A strand edge lying beside a helix poses a mixed chemical problem: a binder has to satisfy exposed backbone groups, cover aromatic and small nonpolar side chains, and accommodate lysines, arginines and glutamates, all within one patch. The patch here belonged to small ubiquitin-related modifier 2-like, a protein from the olive family (Oleaceae), and the binder was a nanobody. Every structure and every statement about binding below came from computation, with no experimental measurement behind it.

The target sequence: MAVNSNGKRPLEMPIDHPKIKLCIKTQDGDEVYYRVRRDRKIHSLLMAYCKEKNFEYEVMRFVYDGRRLDVKKTPDEIGMEDEDSIDAFTHGSGGGYLTMTLG

The starting nanobody: QVQLQESGGGLVQAGGSLRLSCKASGIILSDYLTTWYRQAPGKERELVALILSDGSDGTVDSVKGRFTISRDNVQNTVYLEMNNLKPEDTAVYYCNAALLDDTERYWGQGTQVTVSS

A model of the two together, with the target as the first chain:
């Protein structure tokens, strides 16, 4: 078994993975702030958000930087930075959003 | 038998600090989503903070920058550090542990936090 470079054994551990701050914003203005591990798939965060807000995950759409979020990727793989936001809205609620093009 | 036991509540003046603990037996909290909720008299129970099995955590806007959730895997305990407490933080605080697939969910009995002006 290894230890980290300041321990005396070769590192095969871990352990303290830096987190980044992300915000998930709903279309009604609610915000939840997270400190997330950069090396874990974002899917678990999104499911936890939905479970605790009592949203049904399957009807939600998540957008980052104007693109549909690939939930199987980690924040590092997506290129997320500290203080970034994820926009969350219900699938099929886009009519109100799209009507702004008339004005 | 699964049990969650909250502790650390009490009476504190505005601006003060408390640390709540949720100690688990019968489950290992690092396998669960652990959540703090609170409920003030006459109000609906509301989410305060959560921590995932992988250690990612979140807080709601109303406590951002004041509350911090953490987990000690050796003690099998989740903490809520509450700083700069305000009278509107007065509530019973509940610990909850759940699997994401909804097959298991456990509640503690709650701990009272009272913040006086």
């Amino acid at each position: 078994m290894a230890v980290n470079s300041n321990g005396k054994r070769p590192l095969e551990m871990p352990i303290d993975h830096p987190k980044i701050k992300l915000c998930i914003k709903t279309q009604d203005g609610d915000e939840v702030y997270y400190r997330v591990r950069r090396d874990r798939k974002i899917h678990s965060l999104l499911m936890a958000y939905c479970k605790e807000k009592n949203f049904e995950y399957e009807v939600m759409r998540f957008v980052y930087d104007g693109r549909r979020l690939d939930v199987k990727k980690t924040p590092d793989e997506i290129g997320m930075e500290d203080e970034d936001s994820i926009d969350a809205f219900t699938h099929g609620s886009g009519g109100g959003y799209l009507t702004m093009t008339l004005g | 038998q699964v049990q969650l036991q909250e502790s650390g509540g009490g009476l504190v003046q505005a601006g003060g600090s408390l640390r709540l603990s949720c100690k688990a037996s019968g489950i290992i909290l690092s396998d669960y989503l652990t959540t703090w909720y609170r409920q003030a008299p006459g109000k609906e129970r509301e989410l305060v903070a959560l921590i995932l099995s992988d250690g990612s955590d979140g807080t709601v806007d109303s406590v951002k920058g004041r509350f911090t959730i953490s987990r000690d895997n050796v003690q099998n305990t989740v903490y809520l550090e509450m700083n700069n407490l305000k009278p509107e933080d007065t509530a019973v605080y509940y610990c909850n542990a759940a699997l994401l697939d909804d097959t298991e969910r456990y509640w503690g009995q709650g701990t009272q936090v009272t913040v006086s002006s």

Residues are numbered sequentially along each chain, without an antibody numbering scheme. In the starting model, the nanobody's CDR2 ran along the target's strand, making backbone hydrogen bonds with Tyr33 and Arg35. CDR1 and CDR3 met the target's helix around Ala48, Lys51 and Glu52. All substitutions were in the nanobody, each made on the best design so far, the incumbent.

The first design put arginine in place of both Asp31 in CDR1, which had no steady contact, and Leu99 in CDR3, whose backbone hydrogen-bonded to the target's Lys51. It ranked lower than the start. No reliable pose emerged, so the contacts offered no explanation, although added positive charge may have suited this lysine- and arginine-rich surface poorly.

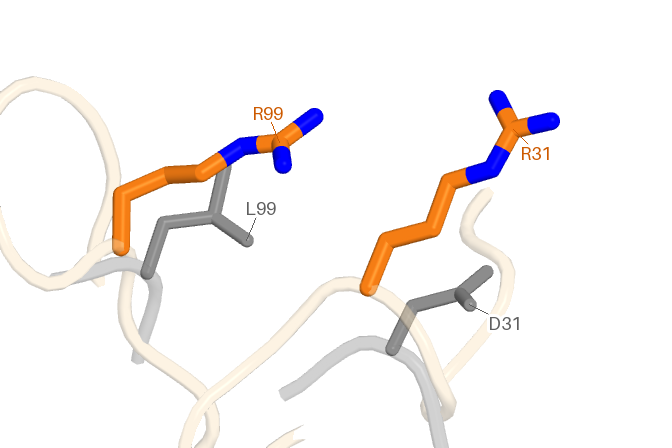
Arginine in place of Asp31 and Leu99, with no target residue near enough to draw; in the close-ups, old side chains are gray, new ones orange and target residues blue. Here and below, any dashes link polar atoms that lie close in one sampled model; the text goes by what most predictions agree on, which may be fewer bonds.

Next came tryptophan in place of Thr59, a CDR2 residue that paired its backbone with the target's Tyr33. The modelled interaction got much stronger, and this became the incumbent. Trp59 kept the pairing and also lay against the target's Lys21, Tyr33, Tyr34 and Arg35. Elsewhere, the binder's Leu100 reached the target's Met47, while its Leu33 lost touch with Glu52. The broad indole probably helped by covering aromatic surface and the aliphatic stems of basic residues beyond a threonine's reach.

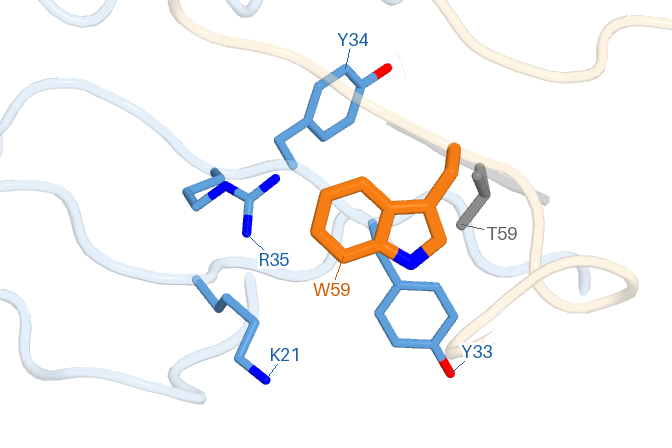
Tryptophan in place of Thr59, with the target's Lys21, Tyr33, Tyr34 and Arg35.

Aspartate in place of Leu33 was then combined with phenylalanine in place of Ser56. The CDR1 leucine had rested on the target's Ala48 and Lys51; the CDR2 serine had touched Val36 and hydrogen-bonded to the backbone of Arg37. The pair badly underperformed in silico and gave no trustworthy pose. Either putting a charge on a nonpolar contact or replacing a small hydroxyl with a ring could have been responsible.

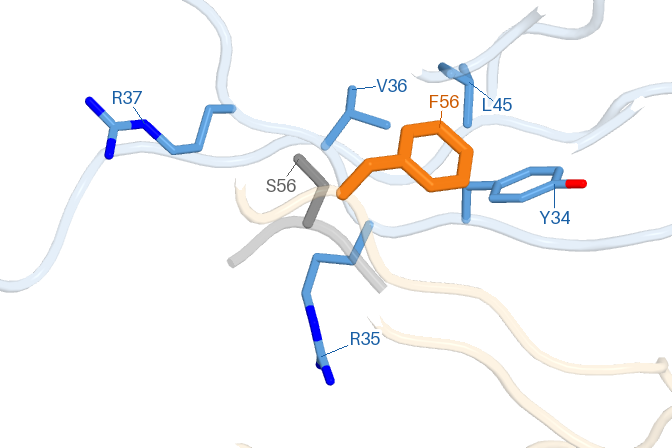
Phenylalanine in place of Ser56, laid onto the earlier pose near the target's Arg35, Val36 and Arg37.

Another design carried arginine in place of Ser56, the partner of the target's Val36 and Arg37, and glutamine in place of Gly58, which only grazed Tyr33 and Tyr34. It ranked far lower, and its placement was uncertain. Both substitutions added bulk where CDR2 ran close to the strand, so crowding was a plausible cause.

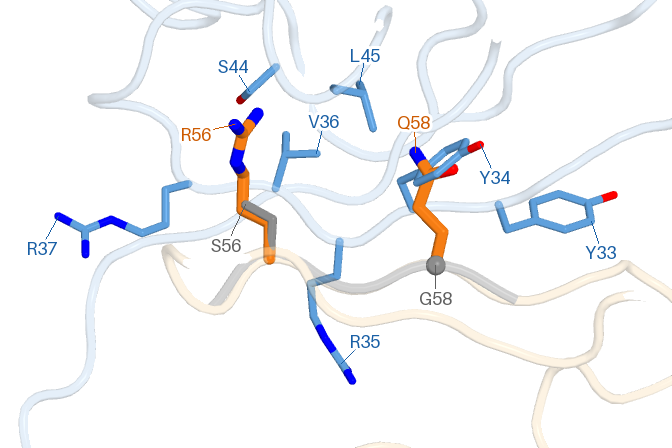
Arginine in place of Ser56 and glutamine in place of Gly58, overlaid on the earlier pose beside the target's strand from Tyr33 to Arg37.

Aspartate in place of Ser56 followed, along with tryptophan in place of Asp57. Besides the serine's hydrogen bond, this involved a residue that met the target's Arg35 through backbone pairing, packing and a salt bridge. The modelled interaction became much weaker, with no dependable pose. Aspartate may have been a poor stand-in for a hydroxyl against the target's backbone, but the two effects could not be separated.

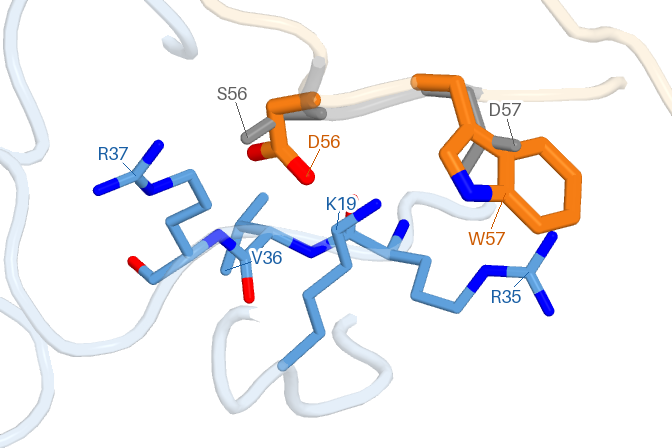
Aspartate in place of Ser56 and tryptophan in place of Asp57, set on the earlier pose with the target's Lys19, Arg35, Val36 and Arg37.

The next design had methionine in place of Leu50, which lay against the target's Tyr34, and tyrosine in place of Asp57, the salt-bridge partner of Arg35. It outperformed the incumbent in silico and replaced it. Met50 touched both Tyr34 and Glu52 of the target. Tyr57 kept the backbone pairing, packed against Lys19 and Arg35, and made a further hydrogen bond to Arg35. The binder's Leu33 regained Glu52, and its Asp54 gained a backbone hydrogen bond to Arg37, while Gly55 lost one to Lys19. The salt bridge was evidently dispensable, perhaps because a ring could lie along the basic side chains, though the credit belonged to the pair.

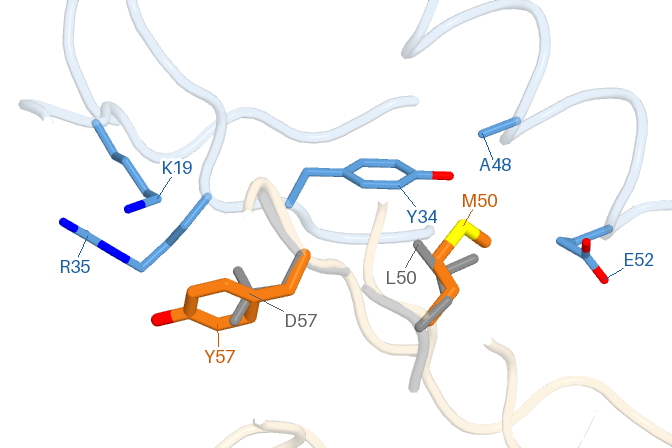
Tyrosine in place of Asp57 and methionine in place of Leu50, with the target's Lys19, Tyr34, Arg35, Ala48 and Glu52.

Isoleucine in place of Thr35, a CDR1 residue hydrogen-bonded to the target's Glu52, was paired with alanine in place of Tyr57, which covered Lys19 and Arg35. This was expected to hurt binding severely. The model found no convincing pose, possibly because a hydroxyl at the helix and a ring at the strand had gone together.

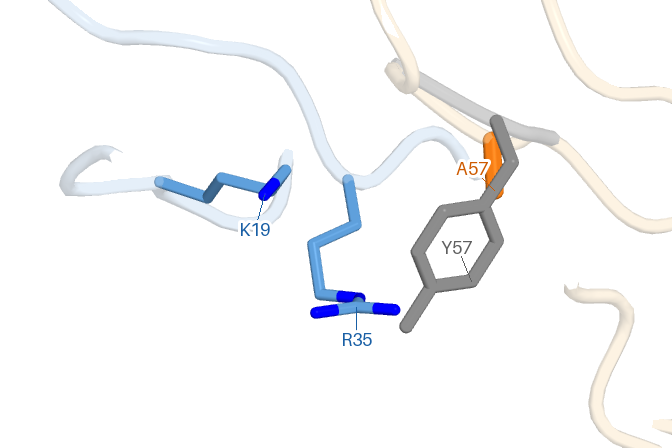
Alanine in place of Tyr57, with the target's Lys19 and Arg35.

Then came valine in place of Leu33, which touched the target's Ala48 and Glu52, and tyrosine in place of Met50, which touched Tyr34 and Glu52. The design fell far below the incumbent in rank and could not be placed reliably. Valine may have been too short to reach the helix, or tyrosine too bulky for the space between helix and strand.

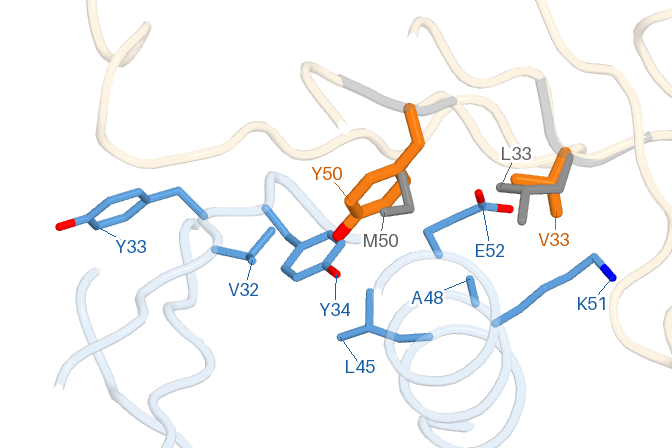
Tyrosine in place of Met50 and valine in place of Leu33, superimposed on the earlier pose near the target's Tyr34, Ala48, Lys51 and Glu52.

Isoleucine in place of Gly58 was tried alone, at a position that just brushed the target's Tyr33 and Tyr34. The modelled interaction weakened sharply, and no credible pose remained. As with the earlier glutamine, there may have been no room for a side chain, or the loop may have needed a backbone conformation that favors glycine.

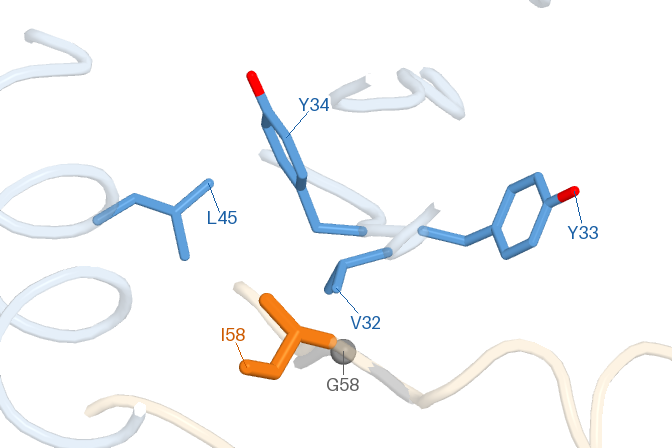
Isoleucine in place of Gly58, with the target's Val32, Tyr33, Tyr34 and Leu45.

Glutamate in place of Leu33, on the target's Ala48 and Glu52, came with isoleucine in place of Trp59, which spanned Lys21 and Tyr33 through Arg35. The result ranked far lower and lacked a settled pose. An acid next to the target's Glu52 and the loss of the indole's coverage were both likely liabilities.

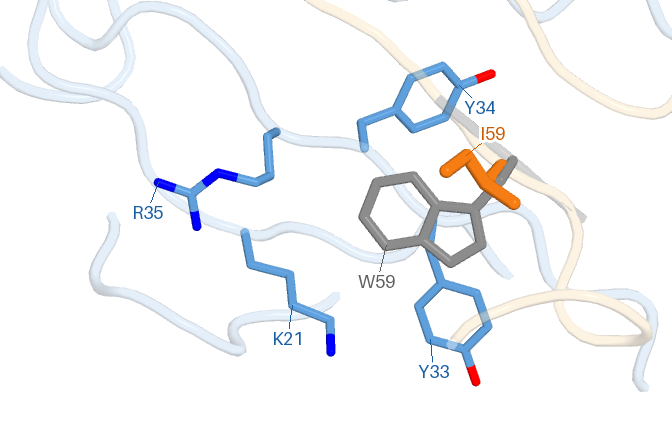
Isoleucine in place of Trp59, laid onto the earlier pose with the target's Lys21, Tyr33, Tyr34 and Arg35.

Phenylalanine in place of Ser56 returned, now with threonine in place of Trp59, altering the contacts with the target's Val36 and Arg37 and with the patch around Tyr33. In silico it underperformed by a wide margin, leaving no reliable pose. Threonine had supported a pose in the starting nanobody, which cast some suspicion on the phenylalanine, although losing tryptophan probably cost something too.

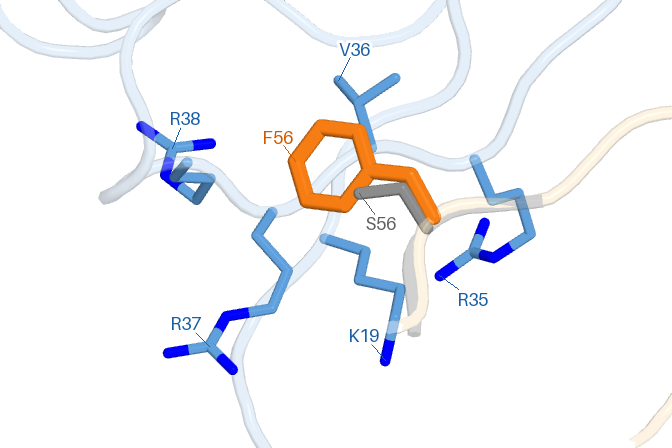
Phenylalanine in place of Ser56, overlaid on the earlier pose near the target's Lys19, Arg35, Val36 and Arg37.

A further design put glutamate in place of both Asp54, which met the target's Arg37 and Arg40, and Asp102, which formed a salt bridge from CDR3 to Lys51. It ranked about level, and the incumbent stayed. Glu54 kept the same contacts, Glu102 packed on Lys51 without the salt bridge, and the binder's Ser56 slipped off Val36. These positions seemed to tolerate a longer acid without profiting from it.

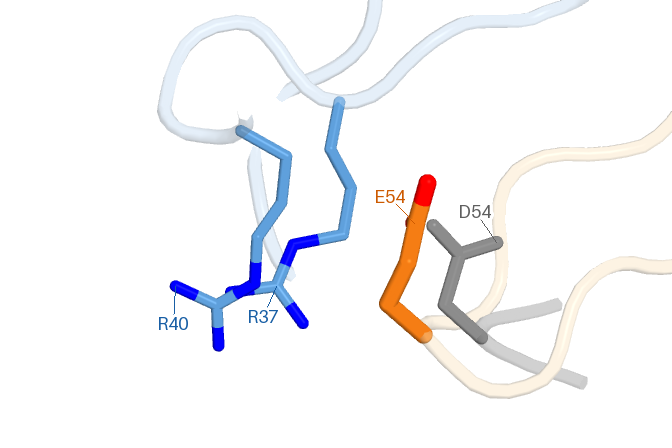
Glutamate in place of Asp54, with the target's Arg37 and Arg40.

Tryptophan in place of Tyr57 was the sole substitution in the next design, replacing a ring that packed on the target's Lys19 and Arg35 and hydrogen-bonded to the latter. The modelled interaction got weaker. Trp57 preserved the packing and backbone pairing but lacked the additional hydrogen bond, suggesting that tyrosine's hydroxyl or smaller ring was the better fit.

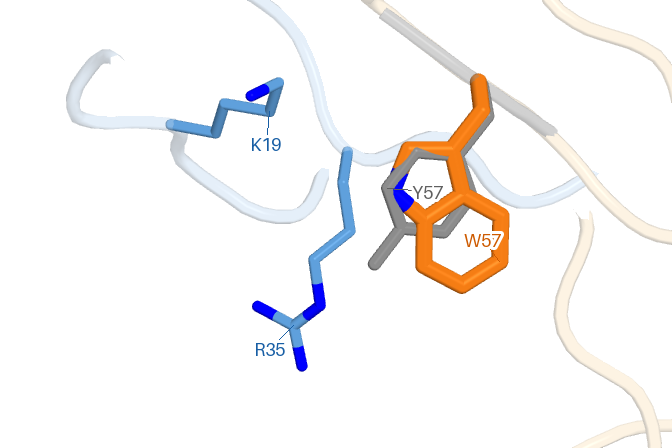
Tryptophan in place of Tyr57, with the target's Lys19 and Arg35.

Threonine in place of Leu33, against the target's Ala48 and Glu52, was combined with phenylalanine in place of Leu52, a CDR2 residue on Ser44 and Ala48. The combination was expected to hurt greatly. Thr33 made no steady contact, and Phe52 touched Tyr34 and Ala48 but not Ser44. The binder's Asp102 gained packing on Lys51, but Asp54 lost its hydrogen bond to Arg37, Lys64 left Tyr33, and Ala98 left Lys51. Such scattered losses suggested that the nanobody sat differently once both leucines were gone.

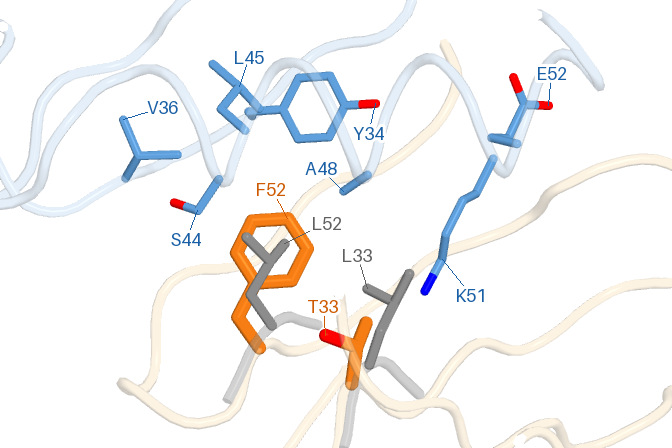
Phenylalanine in place of Leu52 and threonine in place of Leu33, with the target's Tyr34, Ser44, Ala48, Lys51 and Glu52.

In CDR3, glycine in place of Ala98, which packed on the target's Lys51, came with arginine in place of Leu99, which by now hardly touched that lysine. The design ranked higher and became the incumbent. Gly98 made little contact, but the backbone of Arg99 hydrogen-bonded to Lys51, and the binder's Leu33 regained its packing there. A small adjustment of the loop seemed likelier than a charge effect. Arg99 had also appeared in a lower-ranking design, so any benefit may have depended on its context or come from the glycine.

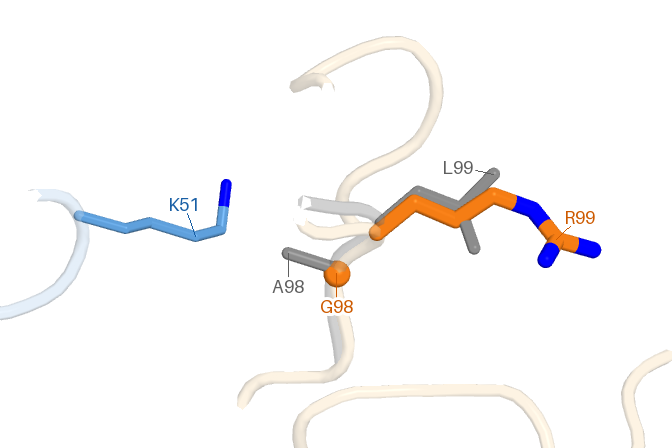
Arginine in place of Leu99 and glycine in place of Ala98, with the target's Lys51.

Proline in place of Leu33, now touching the target's Ala48, Lys51 and Glu52, was tried with phenylalanine in place of Trp59, on Lys21 and Tyr33 through Arg35. The modelled interaction got far weaker, and no pose could be trusted. Proline may have distorted CDR1, and the smaller ring may have covered too little of the strand.

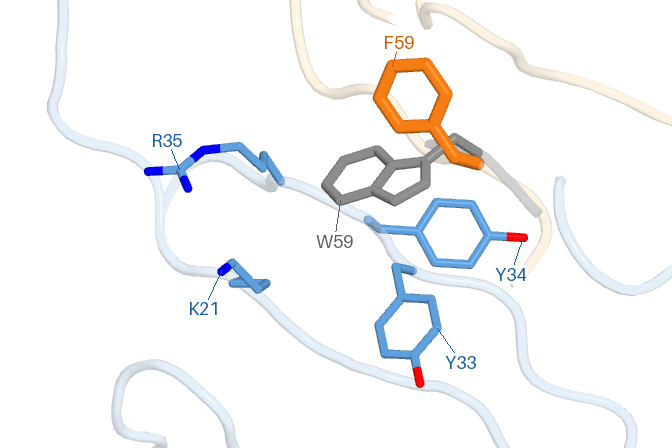
Phenylalanine in place of Trp59, with the target's Lys21, Tyr33, Tyr34 and Arg35.

The best design overall therefore carried Met50, Tyr57, Trp59, Gly98 and Arg99. It ranked far higher than the start and had a confidently predicted interface.

Its sequence: QVQLQESGGGLVQAGGSLRLSCKASGIILSDYLTTWYRQAPGKERELVAMILSDGSYGWVDSVKGRFTISRDNVQNTVYLEMNNLKPEDTAVYYCNAGRLDDTERYWGQGTQVTVSS

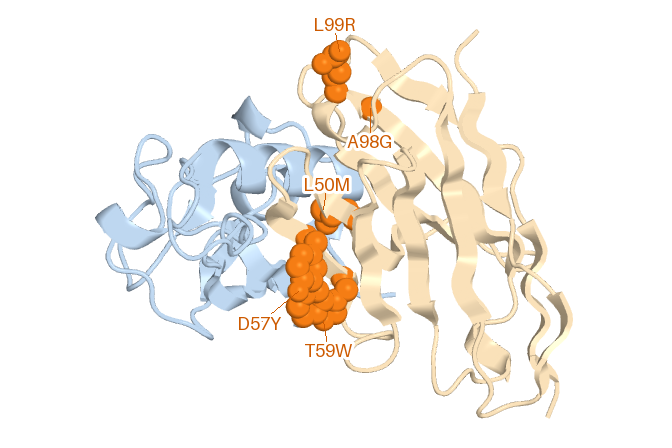
The final complex, with the target pale blue, the binder pale orange and the side chains that differ from the start as orange spheres.

What the predictions favored against this target was a CDR2 paired by its backbone to the target's Tyr33 and Arg35, with aromatic side chains covering the strand and its basic residues. Tryptophan at binder position 59 had the clearest support. Tyrosine at 57 beat tryptophan, although its extra hydrogen bond was absent from the final model. Gly58 was best left without a side chain, and every design that replaced the small, polar Ser56 ranked far lower, though always with a second substitution.

At the helix, the predictions favored aliphatic side chains at binder positions 33, 50, 52 and 100, a hydroxyl at 35 for the target's Glu52, and a CDR3 backbone able to reach Lys51. Either acid served at 54 and 102. The changes to avoid were added bulk at 56 and 58, smaller residues at 59, aromatic rings at 50 and 52, and shorter, charged or proline replacements for Leu33, bearing in mind that, apart from position 58, these warnings rested on paired substitutions.